The starting design is an antibody Fv directed at Glyoxalase domain-containing protein 5.

Target sequence: MIKRLDHLVLTVRDVQATCAFYTRYLQMELITFKGDRKALKFGQQKINLHQYGNEFEPKAHHPTPGSGDLCFITSEPIKLIQTRLESKGIRLEEGPVQRTGANGPILSIYFRDPDGNLLELSNEL

Starting design: VH: QVQLVQSGAEVKKPGASVKVSCKASGYIFPNDQIHWVRQAPGQGLEWMGWIYLVSGKPNYAQKVQGRVTMTADTSTSTAYMDLRSLRSDDTAVYYCARSKGGLVLSVWGQGTTVTVSS VL: DIVMTQTPLSLSVTPGQPASISCKSSQSVDDSDGYELLYWYLQKPGQPPQLLIYEGSNRASGVPDRFSGSGSGTDFTLKISRVEAEDVGIYYCMQYLNLLGTFGQGTKVEIK

Backbone model:
């Protein structure tokens, strides 16, 4: 029945800051659709953005900035990503550490986005 | 929604120290940077360095290394800039400013006037 | 340190006419991923500076579209297509390569 997650929605305090962060540090593709709506594309998925206090309908019952806890799989070695992020002023909250992924063990680093969402970037082991 | 509120004006004598505070209101997260920028009367902006508000690790401009200390108190969301061995050419307005999400110096405090005179 | 040089240092502009400010860096301010770490600020009389342009060409929120930034490497330009009275003040460029910032000297823009 369900094949994959097509997209998720983040409600954010500042759409411009979120777009600048995800494009610069996570190399996601910025997409504008339906005139002025913003999304961040990666692989076969996207993250749609809602401005806190001016969300598009239908929306989550409690759209809450900073409530996200997201894990992304990457084929780029985590140690190289760590070095690159730190050189650009992104501080890791944790890692590299081993965690349990959906398909087996993963090696992860953790950091925060502009709203304090927890972001995990991982290699499958 | 983020505001930066700085401490009030200071008058100091040469050789003294000054400590300027910058309190952030609203949401501040681990990767937010607080920068310090000064402006002498009739002069341009001079970048002094930055600190993570949460971790307190500073990065200083080379020209101010040795006389400045930047610190942060995470529990109060307040950054501090301490300038020692003051000289008359340290007379300036001292600004704090926040960088967030690749938006560099996007929010500025009101400025703190520091006057150094005998 | 990367030296930022602005020209001109002063402009006097008739209302409704264009203005152009140049900012040249002593070395490239492009990062390893090709982003231009070049920023423009306006300091209106008696106010703190405000961000106008980030990463070379992106307008900050609330900045009118008569402001545009362009350039790459060492040569950058801020253009105001039609100067208005509210645009008076001192314009600064700033680079932020490798987490170390430097400002240009500033360009004062006045209305004739």
């Amino acid at each position: 029945m369900i094949k994959r997650l097509d997209h998720l929605v983040l409600t954010v305090r500042d759409v411009q800051a979120t777009c600048a962060f995800y494009t610069r540090y996570l190399q996601m593709e910025l997409i504008t659709f339906k005139g002025d709506r913003k999304a961040l594309k990666f692989g076969q998925q996207k993250i749609n953005l809602h401005q806190y206090g001016n969300e598009f309908e239908p929306k989550a019952h409690h759209p809450t900035p900073g409530s996200g806890d997201l894990c992304f799989i990457t084929s780029e070695p985590i140690k190289l990503i760590q070095t690159r992020l730190e050189s650009k002023g992104i501080r890791l909250e944790e890692g590299p550490v081993q965690r349990t992924g959906a398909n087996g063990p993963i090696l992860s680093i953790y950091f925060r986005d502009p709203d304090g969402n927890l972001l995990e970037l991982s290699n499958e082991l | 929604q983020v505001q930066l509120v700085q401490s009030g004006a200071e008058v100091k004598k040469p050789g003294a120290s000054v400590k300027v505070s910058c309190k952030a209101s609203g949401y501040i997260f681990p990767n937010d940077q607080i920068h310090w920028v000064r402006q002498a009367p009739g002069q341009g902006l001079e970048w002094m360095g930055w600190i993570y508000l949460v971790s307190g690790k500073p990065n200083y401009a080379q020209k101010v290394q040795g006389r400045v200390t930047m610190t942060a108190d995470t529990s109060t969301s307040t950054a501090y800039m301490d300038l020692r061995s003051l000289r008359s050419d340290d007379t300036a307005v001292y600004y704090c400013a926040r960088s967030k999400g690749g938006l560099v110096l996007s929010v500025w405090g009101q400025g703190t006037t520091v006057t150094v005179s005998s | 340190d990367i030296v930022m040089t602005q020209t001109p240092l002063s402009l006097s502009v008739t209302p409704g006419q264009p203005a152009s400010i140049s900012c040249k860096s002593s070395q490239s301010v492009d990062d390893s991923d090709g982003y231009e770490l070049l920023y423009w600020y306006l300091q209106k009389p008696g106010q703190p500076p405000q961000l106008l342009i980030y990463e070379g060409s992106n307008r900050a929120s609330g900045v009118p579209d008569r402001f545009s930034g362009s350039g790459s490497g060492t040569d950058f330009t801020l253009k105001i297509s039609r100067v208005e009275a509210e645009d008076v003040g001192i314009y600064y460029c700033m680079q932020y390569l490798n987490l170390l910032g430097t400002f240009g000297q500033g360009t004062k823009v006045e209305i004739k």

Numbering is sequential along each chain. Binder residues are labelled heavy or light, and unlabelled residues belong to the target.

CDR-H1 lies against target R13 and the stretch from R112 to G116, CDR-H2 meets the loop at G89 and R91, and CDR-H3 reaches the helix bearing A20 and F21. Aspartates in CDR-L1 pair with R24 and K88. Structures and effects on binding are all computed here, not measured.

## Mutant 1

Heavy G101, in CDR-H3, makes a backbone-to-backbone hydrogen bond with F21. Does heavy G101L reduce affinity for the target?

Result: No, predicted affinity increases, and this becomes the working design. The pose shifts and CDR-H1 loses some contacts, while the leucine nestles against F21, Y25, G89 and I90. Covering this largely hydrophobic patch probably outweighs the lost hydrogen bond.

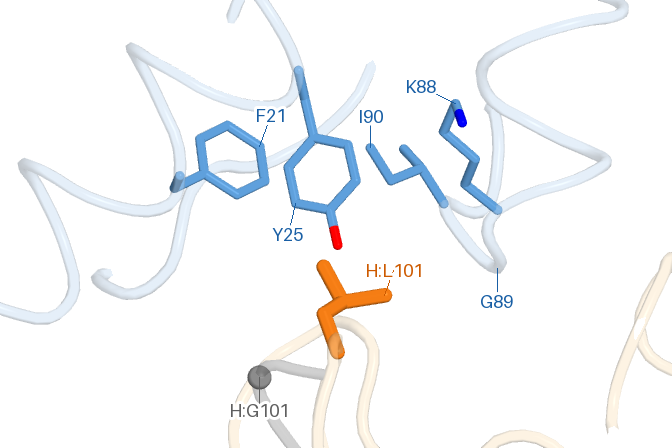
Heavy G101L near F21, Y25 and I90, with the old binder overlaid on the new pose, the old residue gray, the new one orange and the target blue. Dashes in these pictures mark polar contacts in a single prediction; the text goes by what most predictions agree on, which may be fewer bonds.

## Mutant 2

Heavy P30, in CDR-H1, rests on R112 and P114, and light L99, in CDR-L3, on S87 and G89. Does heavy P30L + light L99W compromise binding?

Result: Yes, predicted binding is severely compromised, and the pair is dropped. The binder cannot be placed reliably, so contacts offer no explanation and neither mutation can be singled out.

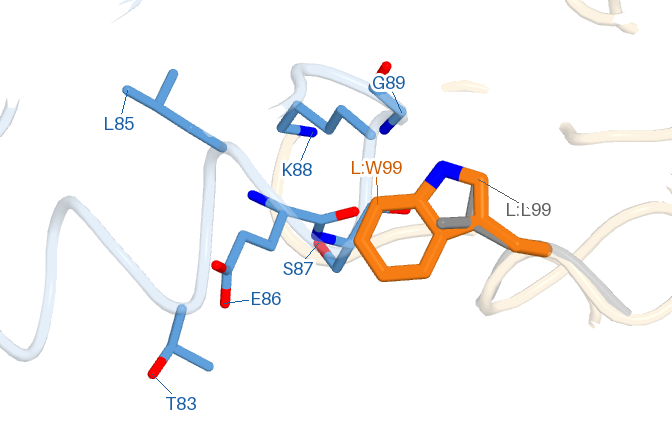
Light L99W overlaid on the earlier pose, near S87, K88 and G89.

## Mutant 3

Heavy G102, in CDR-H3, only grazes R24 and Y25. Suppose heavy G102Y is introduced. What happens to binding?

Result: It is predicted to improve, and the mutation is kept. The tyrosine lies against A20 and R24, although heavy L101 loses touch with G89. The ring likely covers helix surface that glycine leaves bare.

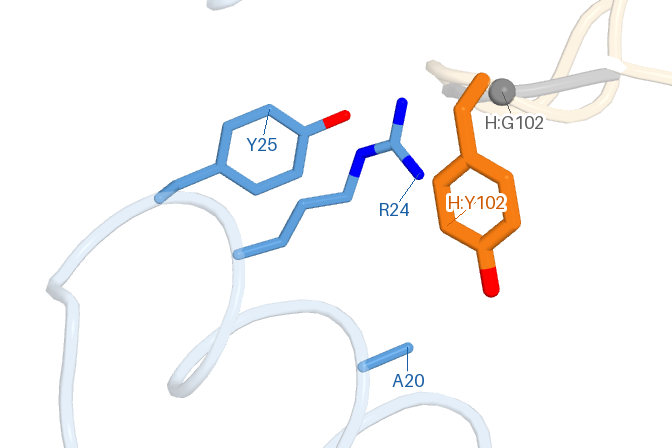
Heavy G102Y beside A20, R24 and Y25.

## Mutant 4

Light L99 still sits against S87 and G89. Assume light L99Y is introduced. Is binding predicted to drop?

Result: Yes, it is predicted to drop sharply, so leucine stays. No reliable pose emerges to show why, though a bulky aromatic ring may fit poorly here.

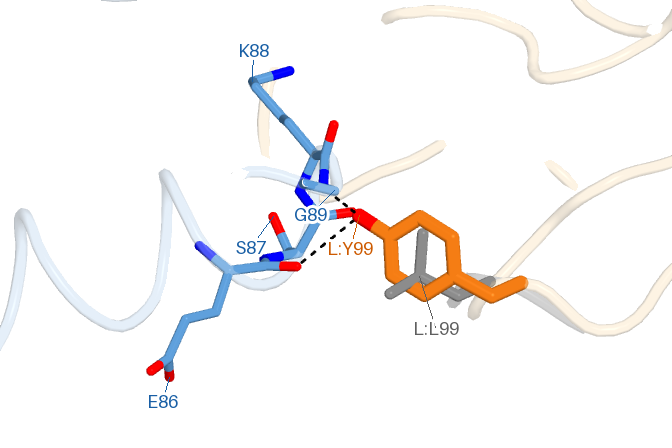
Light L99Y near E86, S87, K88 and G89.

## Mutant 5

Heavy F29, in CDR-H1, leans on P114, while heavy S55, in CDR-H2, hardly reaches R91. Is heavy F29S + heavy S55D going to bind worse?

Result: No, it is predicted to bind far better, and both mutations join the working design. The serine stays against P114 and hydrogen-bonds to its backbone, while the aspartate forms a salt bridge with R91. Heavy P30 gains contact with G116, heavy V54 with R91, and heavy L101 with G89. Both new polar interactions plausibly help, but their contributions cannot be separated.

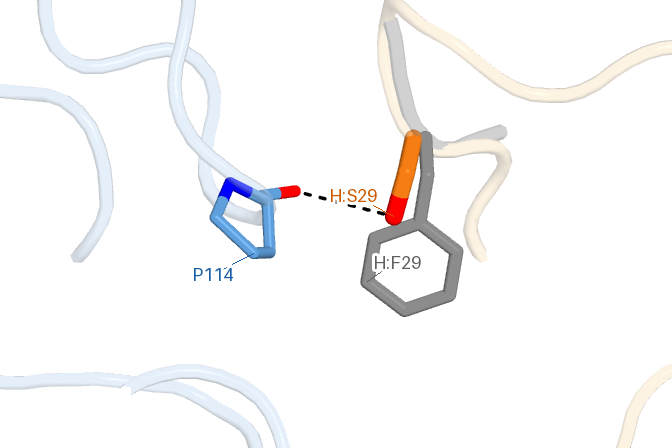
Heavy F29S beside P114.

## Mutant 6

Heavy P30 now touches R112 and G116, and its backbone hydrogen-bonds to R91. Does heavy P30M reduce affinity?

Result: Yes, computed affinity decreases, so proline stays. Methionine keeps only the R112 contact, and heavy S29 loses its hold on P114. Proline's rigidity probably shapes the loop for these interactions.

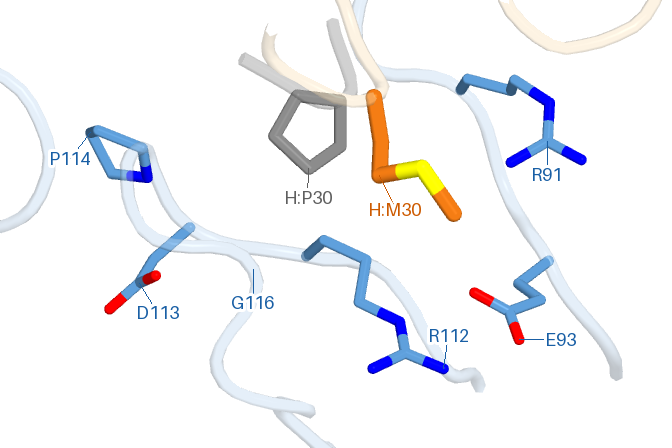
Heavy P30M near R91, R112, P114 and G116.

## Mutant 7

Light G101, in CDR-L3, has no lasting contact with the target. Does light G101S compromise binding?

Result: No, modelled binding is about the same, and the working design is unchanged. Light L99 picks up a contact with K88, but the serine itself does not engage the target, which likely explains the tolerance.

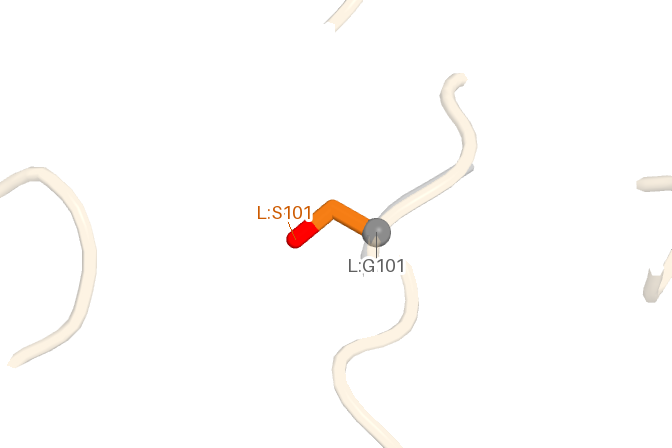
Light G101S, with no target residue close enough to draw.

## Mutant 8

Heavy Y102 covers A20 and R24, and light E55, in CDR-L2, forms a salt bridge with R24. What happens to binding with heavy Y102E + light E55W?

Result: It is expected to weaken greatly, and neither mutation is kept. The glutamate meets A17 and A20, and the tryptophan A20 and R24. Light D31 now pairs with R24, but CDR-H1 loses its hydrogen bonds to P114. Placing a charge against alanines and removing the light E55 salt bridge could each be costly.

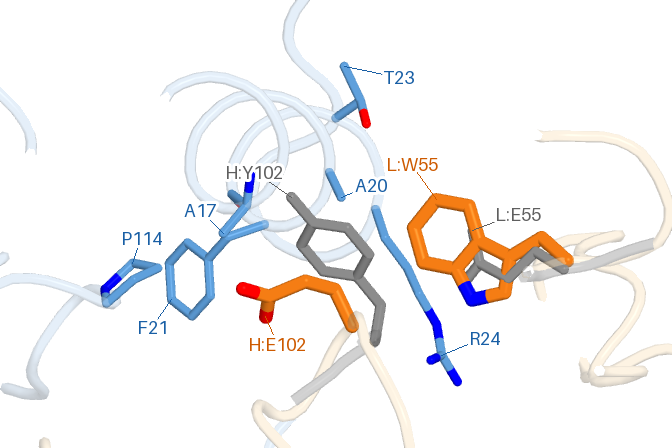
Heavy Y102E + light E55W near A17, A20 and R24, with the old binder overlaid on the new pose.

## Mutant 9

Heavy Y52, in CDR-H2, lies against R91 and hydrogen-bonds to the G89 backbone. With heavy Y52Q, is binding predicted to drop?

Result: Yes, it is predicted to drop, so tyrosine stays. Glutamine hydrogen-bonds to R91, which gains contacts with heavy W50 and heavy K57 but loses those with heavy N31 and heavy V54. This arrangement apparently cannot replace the ring's packing and the bond to G89.

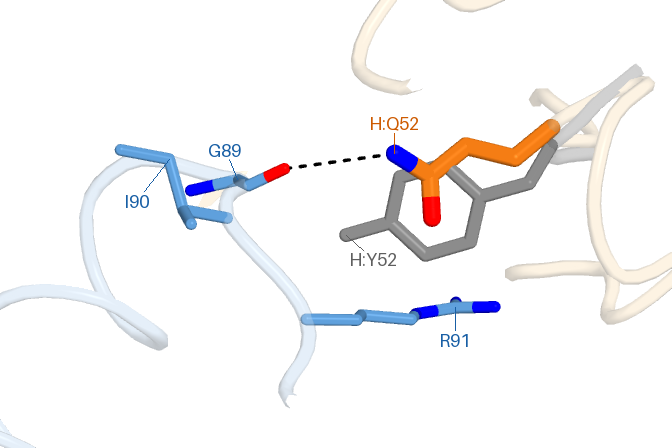
Heavy Y52Q beside G89, I90 and R91.

## Mutant 10

Light Y35, in CDR-L1, rests against R24. Is light Y35H going to bind worse?

Result: No, it is predicted to bind about equally and is not carried forward. Histidine only brushes R24 and K88, suggesting that close packing here contributes little.

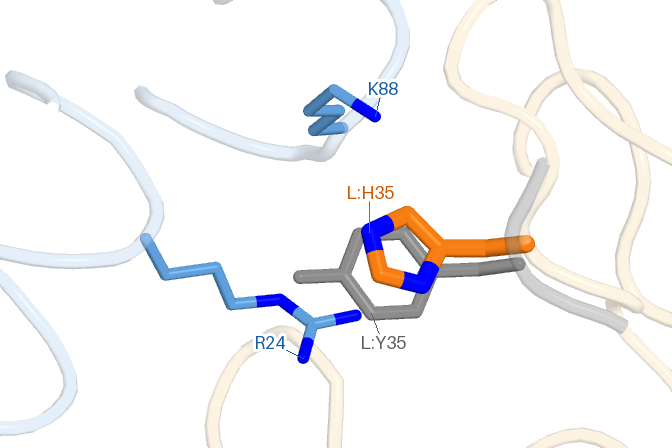
Light Y35H near R24 and K88.

## Mutant 11

Heavy Y27, in CDR-H1, touches R13 and D115 and hydrogen-bonds to the backbones of P114 and D115. Heavy Y102 lies on A20 and R24. Does heavy Y27F + heavy Y102A reduce affinity?

Result: Yes, predicted affinity decreases, and both tyrosines stay. Phenylalanine, lacking the hydroxyl, keeps only the R13 contact. Alanine scarcely reaches R24 and Y25, and heavy L101 loses G89 and I90. Either the missing hydrogen bonds or the thinner packing could be responsible.

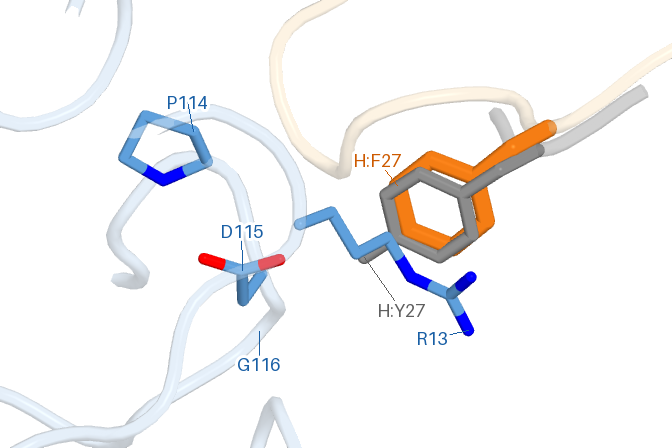
Heavy Y27F near R13, P114 and D115.

## Mutant 12

Heavy L101 contacts F21, Y25, G89 and I90, next to heavy Y102 on A20 and R24. Does heavy L101T + heavy Y102L compromise binding?

Result: Yes, modelled binding weakens, and the pair is set aside. The new leucine still touches A20 and R24, while threonine meets A20, F21 and Y25 but misses G89 and I90. Threonine's shorter reach may matter, as may the loss of the neighbouring ring.

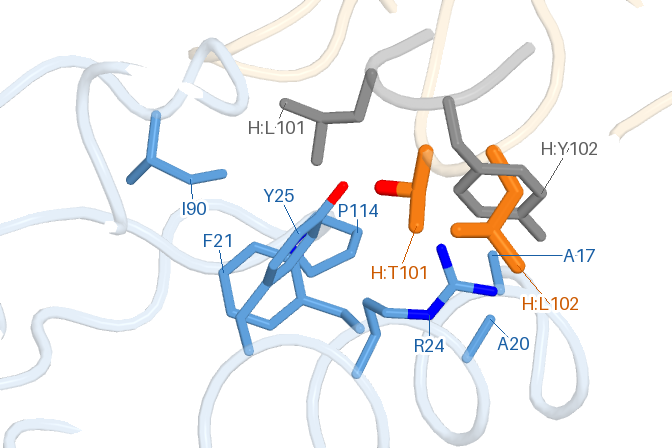
Heavy L101T + heavy Y102L near A20, F21, R24, Y25 and I90.

## Mutant 13

Heavy Y52 still links the G89 backbone and R91. Suppose heavy Y52D is introduced. What happens to binding?

Result: It is predicted to weaken, and the working design stands. Aspartate forms a salt bridge with R91, but the G89 hydrogen bond disappears and heavy L101 loses I90. As with glutamine, a polar link to R91 seems a poor trade for tyrosine's ring and hydroxyl.

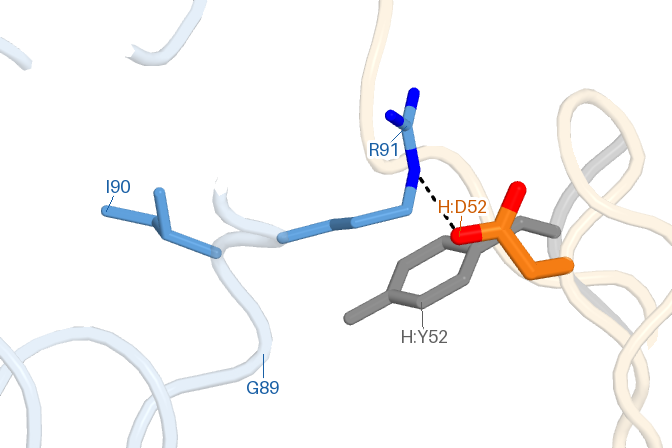
Heavy Y52D beside G89, I90 and R91.

## Mutant 14

Heavy V54, in CDR-H2, sits against R91. Assume heavy V54W is introduced. Is binding predicted to drop?

Result: No, it is predicted to stay about level, and valine is retained. Tryptophan also touches only R91, so its extra bulk apparently finds little to do.

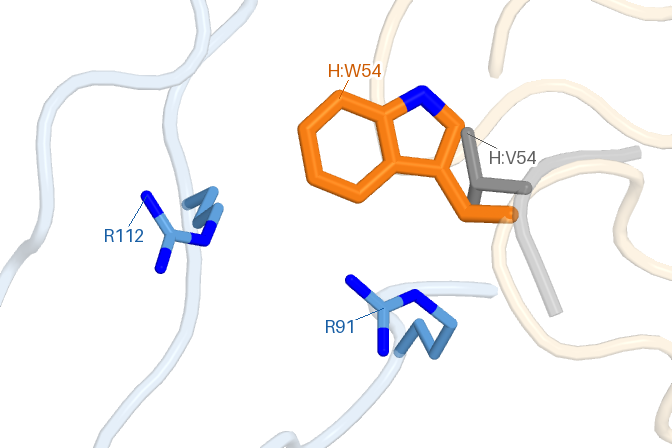
Heavy V54W near R91 and R112.

## What the target favors

The best design is mutant 5, which carries heavy F29S + heavy S55D + heavy G101L + heavy G102Y. It is predicted to bind far better than the start, with a confidently modelled interface.

Final design: VH: QVQLVQSGAEVKKPGASVKVSCKASGYISPNDQIHWVRQAPGQGLEWMGWIYLVDGKPNYAQKVQGRVTMTADTSTSTAYMDLRSLRSDDTAVYYCARSKLYLVLSVWGQGTTVTVSS VL: DIVMTQTPLSLSVTPGQPASISCKSSQSVDDSDGYELLYWYLQKPGQPPQLLIYEGSNRASGVPDRFSGSGSGTDFTLKISRVEAEDVGIYYCMQYLNLLGTFGQGTKVEIK

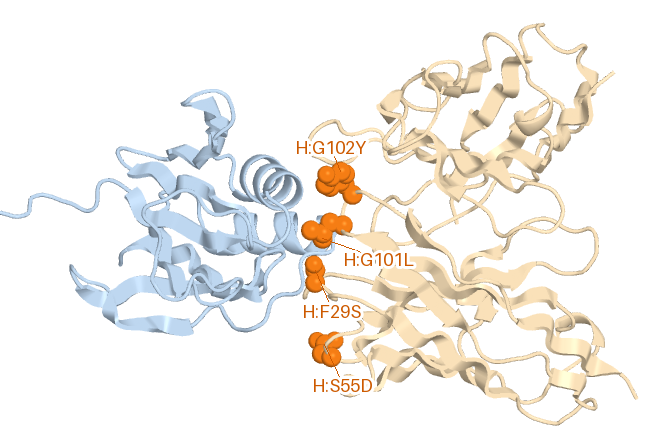
The final complex, with the target pale blue, the binder pale orange and the side chains that differ from the start as orange spheres.

The predictions favor a CDR-H3 that covers the target helix, with leucine at heavy 101 spanning F21, Y25 and I90, and tyrosine at heavy 102 over A20 and R24. Around R112 to G116, they favor hydrogen bonds to the target backbone from heavy Y27, heavy S29 and heavy N31, with heavy P30 likely shaping the loop. Acidic side chains meet the target's basic ones: heavy D55 pairs with R91, light E55 with R24, and light D31 and light D33 with K88. The benefit of heavy S29 and heavy D55 is seen only jointly.

The predictions argue against swapping heavy Y52 for a smaller polar residue, even one that pairs with R91, and against replacing heavy P30 or putting an aromatic ring at light 99. Smaller or acidic residues at heavy 102 also fare poorly, though those substitutions all come alongside another mutation. Light 35, light 101 and heavy 54 tolerate the changes tried, with no clear predicted gain.